# Shaping a Minibinder to the Aromatic Surface of Universal Stress Protein A

A helical tryptophan, offering both a broad nonpolar ring and a hydrogen-bond donor, is the most distinctive residue of this site on bacterial universal stress protein A. The starting design, a 67-residue minibinder, lays two helices across it and the surrounding surface.

Target sequence: MITIMPETEDNVLAVKATEMLTSEDYEAVFIPQLKQMIAQFGKIRVLFYLDKNFTGWELGAAWDDAVFGLQHRHDFEKVAVVGDQQWVAWATKVGSYFMDGQGATYKLSEFQDAVDWIKQ

Starting binder sequence: QNYYENLSDEELEEMAEAFIKILEETIEEAEEARKKGPSKDIENFLNFLYAFLKERKESLKEVRARQ

In silico complex, binder last:
Amino acid sequence: MITIMPETEDNVLAVKATEMLTSEDYEAVFIPQLKQMIAQFGKIRVLFYLDKNFTGWELGAAWDDAVFGLQHRHDFEKVAVVGDQQWVAWATKVGSYFMDGQGATYKLSEFQDAVDWIKQ
Amino acid sequence: QNYYENLSDEELEEMAEAFIKILEETIEEAEEARKKGPSKDIENFLNFLYAFLKERKESLKEVRARQ
Repeated sequence: MITIMPETEDNVLAVKATEMLTSEDYEAVFIPQLKQMIAQFGKIRVLFYLDKNFTGWELGAAWDDAVFGLQHRHDFEKVAVVGDQQWVAWATKVGSYFMDGQGATYKLSEFQDAVDWIKQ
Repeated sequence: QNYYENLSDEELEEMAEAFIKILEETIEEAEEARKKGPSKDIENFLNFLYAFLKERKESLKEVRARQ
């Protein structure tokens, strides 16, 4: 499940991921929001907050994310991933293969540092 | 500059091949980490990666068979 976080403002989209990220979450919530913000601001930034109960992606959602990133690779300035899972750095590396922007990873305890960085 | 908006089926196939290689490399790293001790977190991630890799290989095989 994806929910929009209150740290969202201007060209920064902050989302919280809980449980499993499904294709429906991507198609109905995340992608429409990204397209709207890209149209309004041109270049955008995304913060992903991975909750402690976040378990991963549906395979279709993971591929949709990779394809969307490739199609819009120049539209992303910064991506931050906040999470305590041991695989966060690997997932960030894989996900960033298709995009040109800067990526960074943070622990949950470093959430404010991630917010500060994404808004710089 | 505009490659990402005008990707051909051939370019998408090449990127899928590159993505398969990245998945395989990531699996190798995660398997090495698993050897260092039990981790439910790493185990779940590996299960995801193996399933993802299988699906990507099957999809690529189907695309190639159409040509």

All structures and changes in binding described here come from computation, not measurement. The tryptophan is target Trp90, which lies among Trp87, Val94, Tyr97 and Phe98. A second stretch of the target, from Trp57 to His72, supplies further contacts. Every mutation is made in the binder, and each variant is compared with the reference, the best design up to that point.

## 1. Met15 to Phe

Met15 to Phe is annotated as affinity-enhancing in the prediction. On the binder's first helix, methionine touches target Leu70 and Phe98. Phenylalanine keeps both and also reaches target Trp63, Ala66 and Val67, while binder Ala18 replaces Phe19 against target Phe98. The broad ring probably covers this nonpolar patch more fully than a slender chain can. This variant becomes the reference.

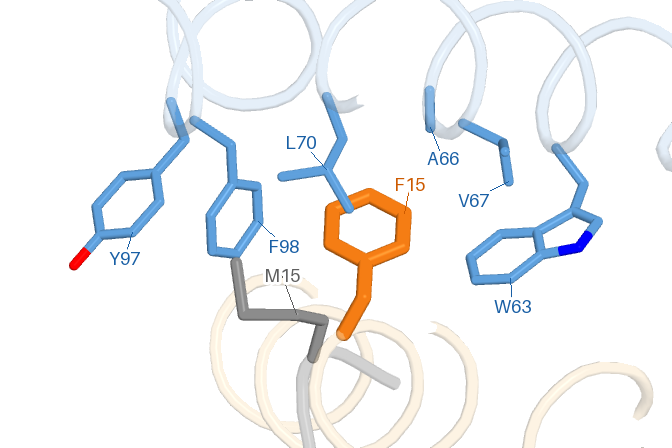
Met15 to Phe, with the old side chain in gray, the new one in orange, and target Trp63, Ala66, Val67, Leu70, Tyr97 and Phe98 in blue. Dashes in these pictures mark polar contacts in a single prediction; the discussion ignores those that don't recur across predictions.

## 2. Phe52 to Trp

The predicted affinity conferred by Phe52 to Trp trails that of the reference. Both rings, projecting from the second helix, meet target Leu59, Ala62 and Trp63, and tryptophan adds target Val94. The contacts alone do not explain the decline, although the larger ring may be crowded by its present neighbours. The reference stands.

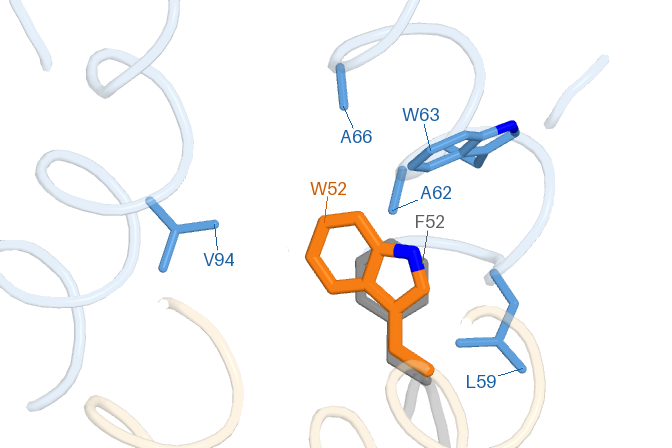
Phe52 to Trp beside target Leu59, Ala62, Trp63, Ala66 and Val94.

## 3. Phe48 to Met

Relative to the reference, Phe48 to Met makes the modelled interaction weaker. This second-helix phenylalanine rests against target Trp57, Leu59 and Ala62, whereas methionine reaches only target Gly56 and Trp57. Other packing shifts too, with binder Phe52 trading target Trp63 for Trp57. The ring seems better able to span the target's loop and adjoining helix, and Phe48 stays.

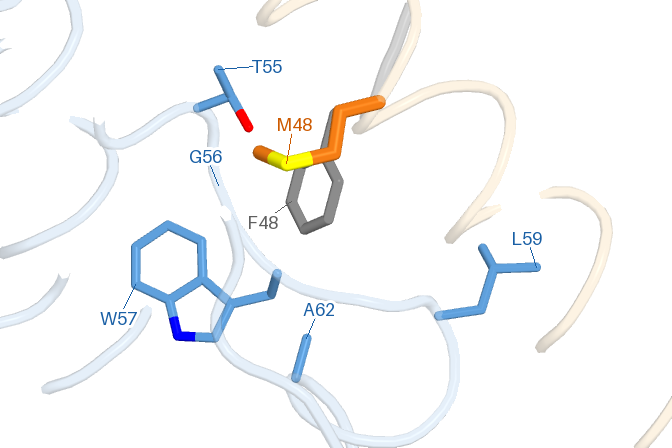
Phe48 to Met near target Gly56, Trp57, Leu59 and Ala62.

## 4. Phe19 to Val

The call for Phe19 to Val is that predicted binding is down. Phe19, on the first helix, contacts target Trp63, Ala66 and Val94, while valine meets target Trp63 and Phe98. The shorter side chain plausibly leaves a space that nothing else in this variant fills. The reference is unchanged.

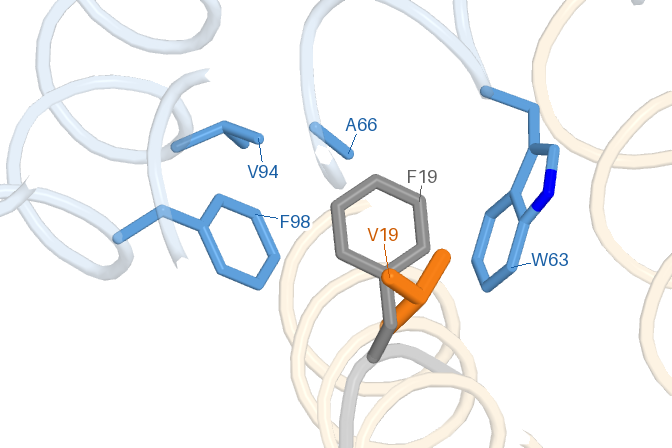
Phe19 to Val among target Trp63, Ala66, Val94 and Phe98.

## 5. Asp41 to Glu

The computed annotation for Asp41 to Glu is affinity-neutral. Near the start of the second helix, either acid lies against target Gln85, Gln86 and Trp87 and hydrogen-bonds to the backbone of that Gln86. The target loop apparently accommodates the extra methylene without benefiting from it, and the reference keeps aspartate.

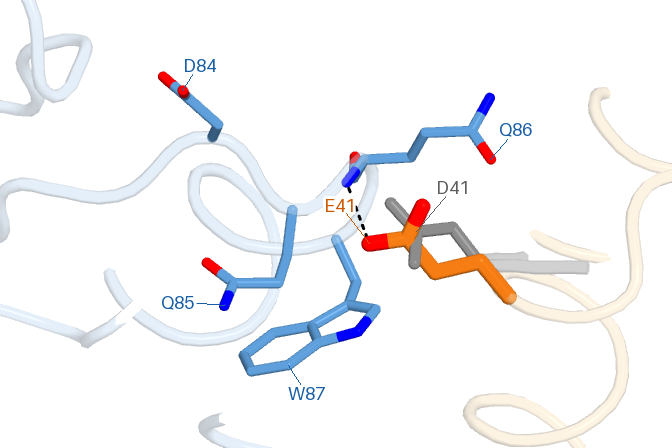
Asp41 to Glu alongside target Asp84, Gln85, Gln86 and Trp87.

## 6. Thr26 to Val

The affinity expected from Thr26 to Val roughly equals that of the reference. Both side chains sit on the first helix against target Trp90 and Val94. Exchanging a hydroxyl for a methyl preserves the branched shape, which may be why so little changes. The variant is not adopted.

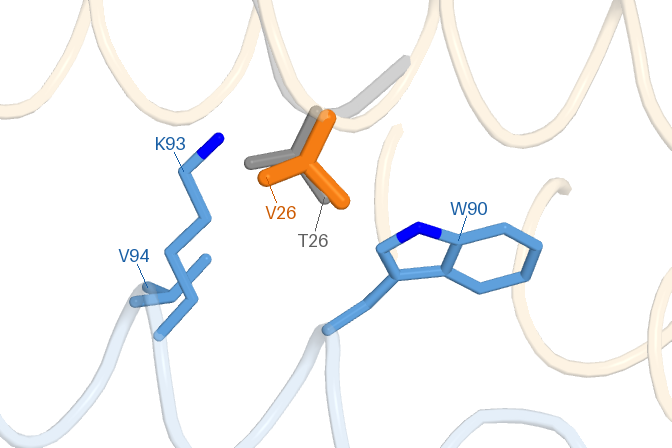
Thr26 to Val facing target Trp90, Lys93 and Val94.

## 7. Tyr4 to Phe

Compared with the reference, Tyr4 to Phe leaves the predicted interaction about as strong. In the binder's N-terminal loop, tyrosine hydrogen-bonds to target Asp64 and touches target Val67 and Gln71. Phenylalanine, lacking the hydroxyl, lies against target His72 instead. The tyrosine's contacts thus appear to contribute little. The reference remains in place.

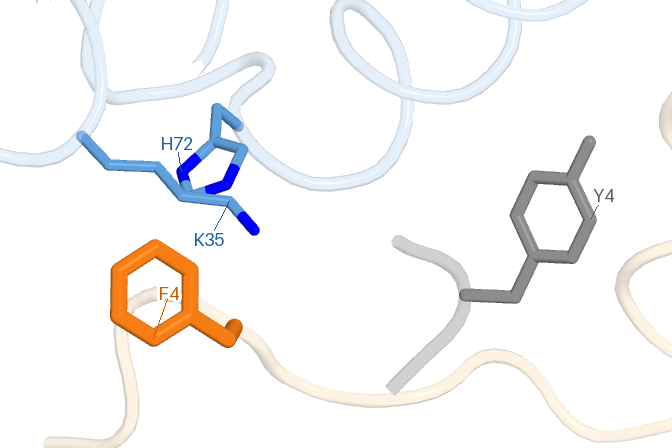
Tyr4 to Phe, with the old binder laid onto the new pose, near target Lys35 and His72.

## 8. Ile42 to Val, Phe45 to Pro and Glu55 to Phe

For Ile42 to Val, Phe45 to Pro and Glu55 to Phe together, the computed call is that binding is down. All lie on the second helix. Position 42 only grazes the target in either form, and Phe55 adds target Gly60 to an existing contact with target Leu59. Pro45 meets target Gln86 and Trp87 but gives up target Trp90 and Ala91. Losing the ring and straining the helix with proline is a plausible cause, though no mutation is isolated. None is kept.

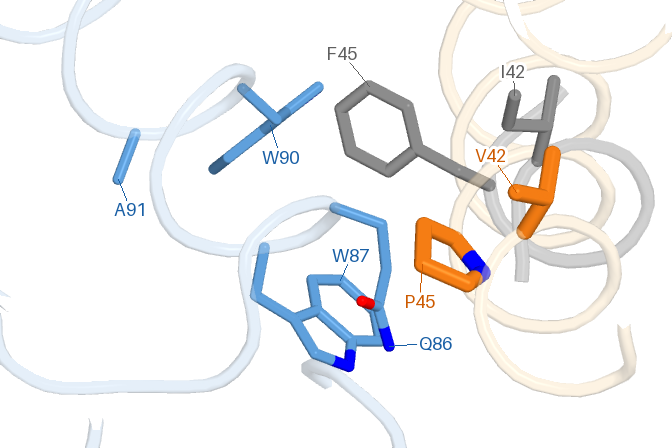
Phe45 to Pro and Ile42 to Val beside target Gln86, Trp87, Trp90 and Ala91.

## 9. Leu12 to His, Ala18 to Leu and Phe52 to Met

Leu12 to His, Ala18 to Leu and Phe52 to Met are jointly predicted to be affinity-reducing. On the first helix, position 12 moves from target Val67 to Trp63, and Leu18 adds target Leu70. On the second, Met52 loses target Trp63. Binder Phe15 also parts from target Ala66 and Phe98. Poorer aromatic packing may outweigh the gains, but the blame cannot be divided, and the set is discarded.

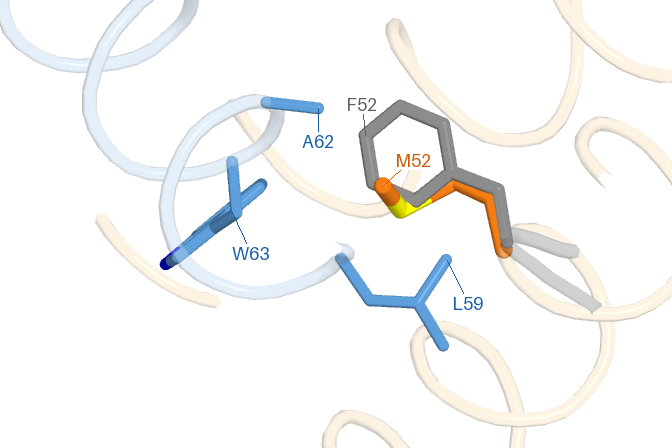
Phe52 to Met near target Leu59, Ala62 and Trp63.

## 10. Leu12 to Glu

The modelled affinity with Leu12 to Glu is about equal to that of the reference. Leucine touches target Val67 from early in the first helix, whereas glutamate finds no lasting partner. The position is probably peripheral enough for a charge to face solvent. The reference retains leucine.

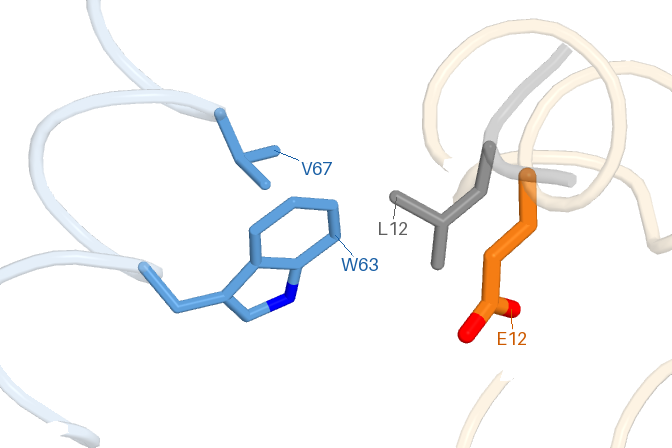
Leu12 to Glu with target Trp63 and Val67.

## 11. Glu29 to Tyr, Phe48 to Tyr and Glu55 to Asn

Relative to the reference, Glu29 to Tyr, Phe48 to Tyr and Glu55 to Asn make the predicted interaction far weaker. In the reference, first-helix Glu29 rests on target Trp90, hydrogen-bonds to it and forms a salt bridge with target Lys93. Binder Phe48 covers target Trp57, Leu59 and Ala62, and binder Glu55 meets the same leucine. The variant cannot be placed reliably on the target, so its contacts and the source of the loss are unknown. It is set aside.

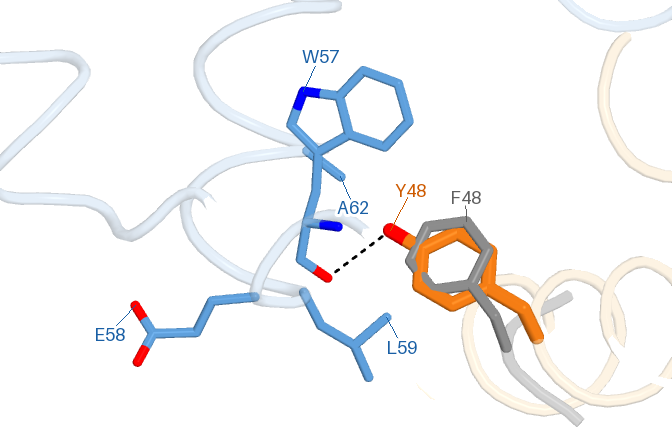
Phe48 to Tyr with target Trp57, Glu58, Leu59 and Ala62.

## 12. Tyr4 to Ala

The call for Tyr4 to Ala is that expected binding is flat. Alanine surrenders the loop tyrosine's contacts with target Asp64, Val67 and Gln71 and forms no stable replacements. Together with the phenylalanine variant, this suggests that neither the hydroxyl nor the ring matters much here. The reference is unchanged.

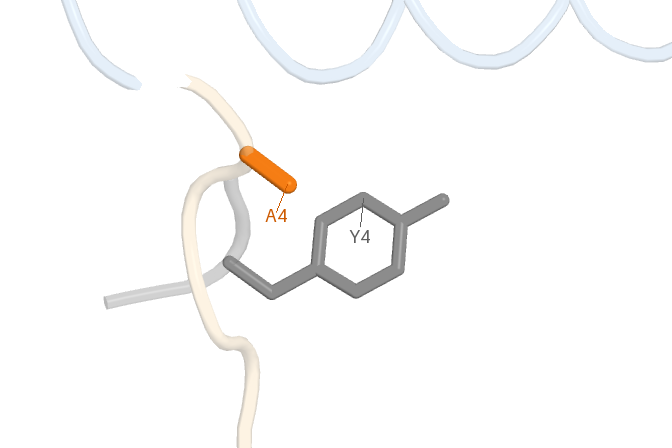
Tyr4 to Ala, with the old binder laid onto the new pose and no target residue close enough to be drawn.

## 13. Phe45 to Glu

The prediction marks Phe45 to Glu as strongly affinity-reducing. From the second helix, phenylalanine nestles against target Trp87, Trp90 and Ala91. Glutamate keeps only Trp87 of these and gains a hydrogen bond to the backbone of target Gln86, while binder Glu29 loses its hydrogen bond to target Trp90. The new bond probably cannot repay the lost packing and the cost of bringing a charge to a nonpolar surface. Phe45 stays.

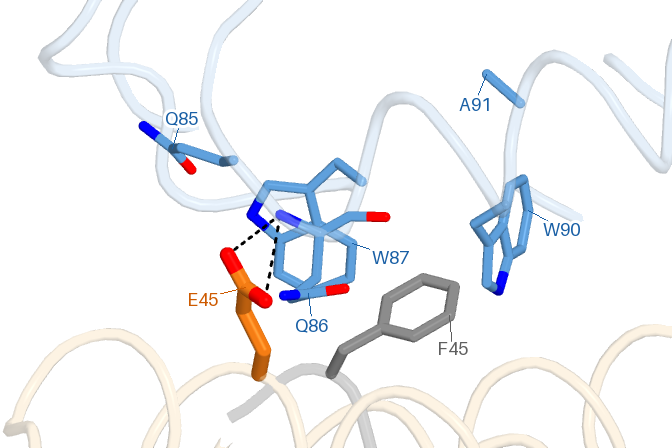
Phe45 to Glu among target Gln85, Gln86, Trp87, Trp90 and Ala91.

## 14. Phe19 to Val, Thr26 to Val and Asp41 to Glu

The computed affinity conferred by Phe19 to Val, Thr26 to Val and Asp41 to Glu exceeds that of the reference. Val19 again exchanges target Ala66 and Val94 for Phe98, Val26 adds target Lys93, and Glu41 preserves the contacts of aspartate. Elsewhere, binder Ala18 gains target Leu70, and binder Phe15 gains target Gln71 while leaving Ala66 and Phe98.

Singly, the first mutation is predicted to be harmful and the others neutral, so the benefit belongs to the combination. The binder may settle a little differently, although the contacts offer no clear explanation. All three mutations enter the reference.

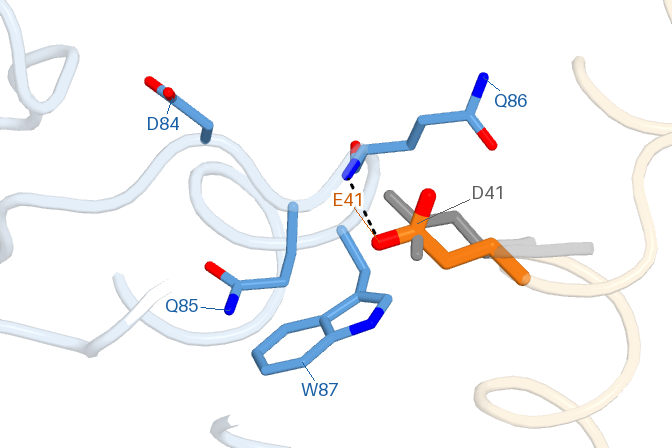
Asp41 to Glu beside target Asp84, Gln85, Gln86 and Trp87.

## 15. Phe52 to Trp

Relative to the current reference, Phe52 to Trp makes the modelled interaction stronger. The indole keeps target Leu59 and Ala62, leaves target Trp63, and extends to target Ala66, Val94 and Phe98. Binder Leu23 also gains target Val94, and binder Glu29 gains a hydrogen bond to target Trp90.

The same mutation lowers predicted affinity in variant 2, whose parent has Phe19 against target Ala66 and Val94. Val19 plausibly frees that space for tryptophan, although the two backgrounds also differ at positions 26 and 41. Trp52 is carried forward.

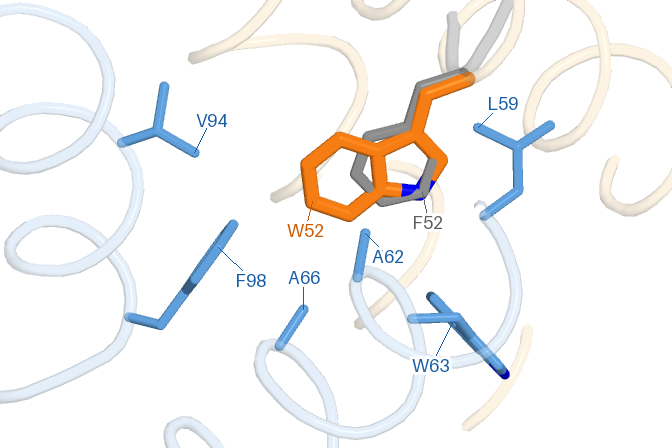
Phe52 to Trp among target Leu59, Ala62, Trp63, Ala66, Val94 and Phe98.

## 16. Ile22 to Asn

For Ile22 to Asn, the call is that predicted binding is sharply down. This first-helix isoleucine lies against target Val94, Tyr97 and Phe98. Asparagine still touches the aromatic pair and hydrogen-bonds to the backbone of target Val94, but binder Ala18 and Leu23 lose packing, and binder Glu25 loses its salt bridge to target Lys93. Stripping water from an amide probably costs more than the new bond returns. Ile22 is retained.

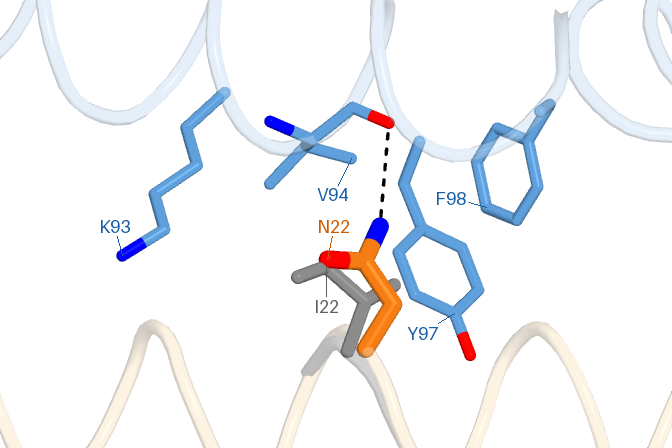
Ile22 to Asn facing target Lys93, Val94, Tyr97 and Phe98.

## 17. Phe48 to Asn

The computed annotation for Phe48 to Asn is strongly affinity-reducing. Where the ring spans target Trp57, Leu59 and Ala62, asparagine merely brushes the leucine. The decline is larger than with methionine in an earlier background, suggesting that this second-helix position needs both bulk and nonpolar character. The reference keeps Phe48.

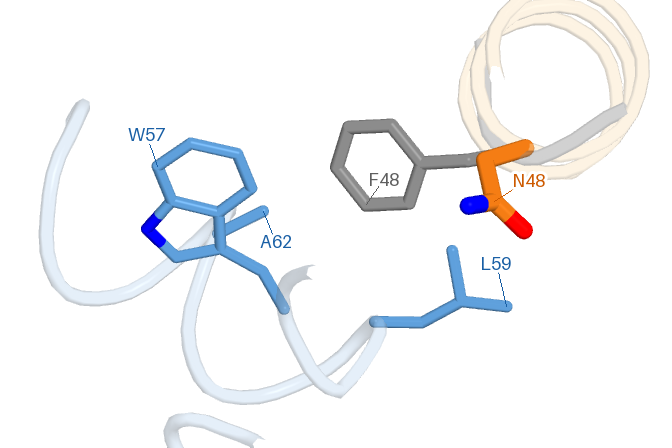
Phe48 to Asn near target Trp57, Leu59 and Ala62.

## The resulting design

The best design is variant 15, which carries Met15 to Phe, Phe19 to Val, Thr26 to Val, Asp41 to Glu and Phe52 to Trp. It is predicted to bind far better than the starting design, and its interface is modelled with confidence.

Final binder sequence: QNYYENLSDEELEEFAEAVIKILEEVIEEAEEARKKGPSKEIENFLNFLYAWLKERKESLKEVRARQ

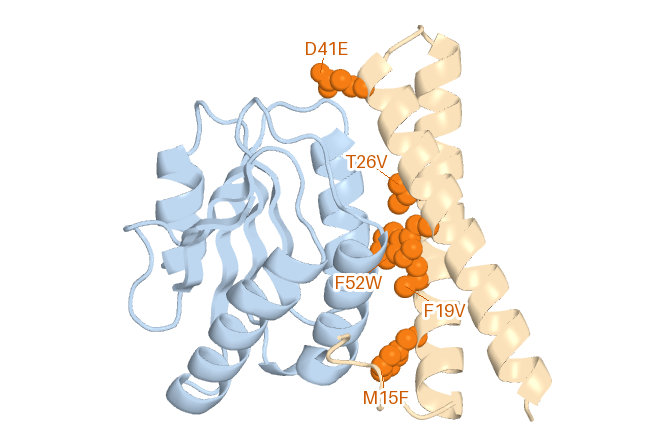
The whole final complex, with the target in pale blue, the binder in pale orange and the side chains that differ from the start as orange spheres.

## What the target asks of a binder

The predictions favor a nonpolar face shared between the binder's helices. On the first, they favor phenylalanine at 15 against target Trp63, Val67 and Leu70, and a branched hydrophobic residue at 22 against target Val94, Tyr97 and Phe98. On the second, they favor phenylalanine at 45 against target Trp87 and Trp90, and at 48 against target Trp57, Leu59 and Ala62. Tryptophan at 52 is preferred only in the background containing Val19, which suggests that neighbouring side chains are best sized together.

Polar contacts flank this core. Binder Glu29 engages target Trp90 and Lys93, though its contribution is never isolated, and either acid at 41 reaches the backbone of target Gln86. Binder positions 4 and 12 appear tolerant. The predictions disfavor shrinking the rings at 45 and 48 and, above all, placing short polar or charged side chains at 22, 45 or 48, even where they form a new hydrogen bond.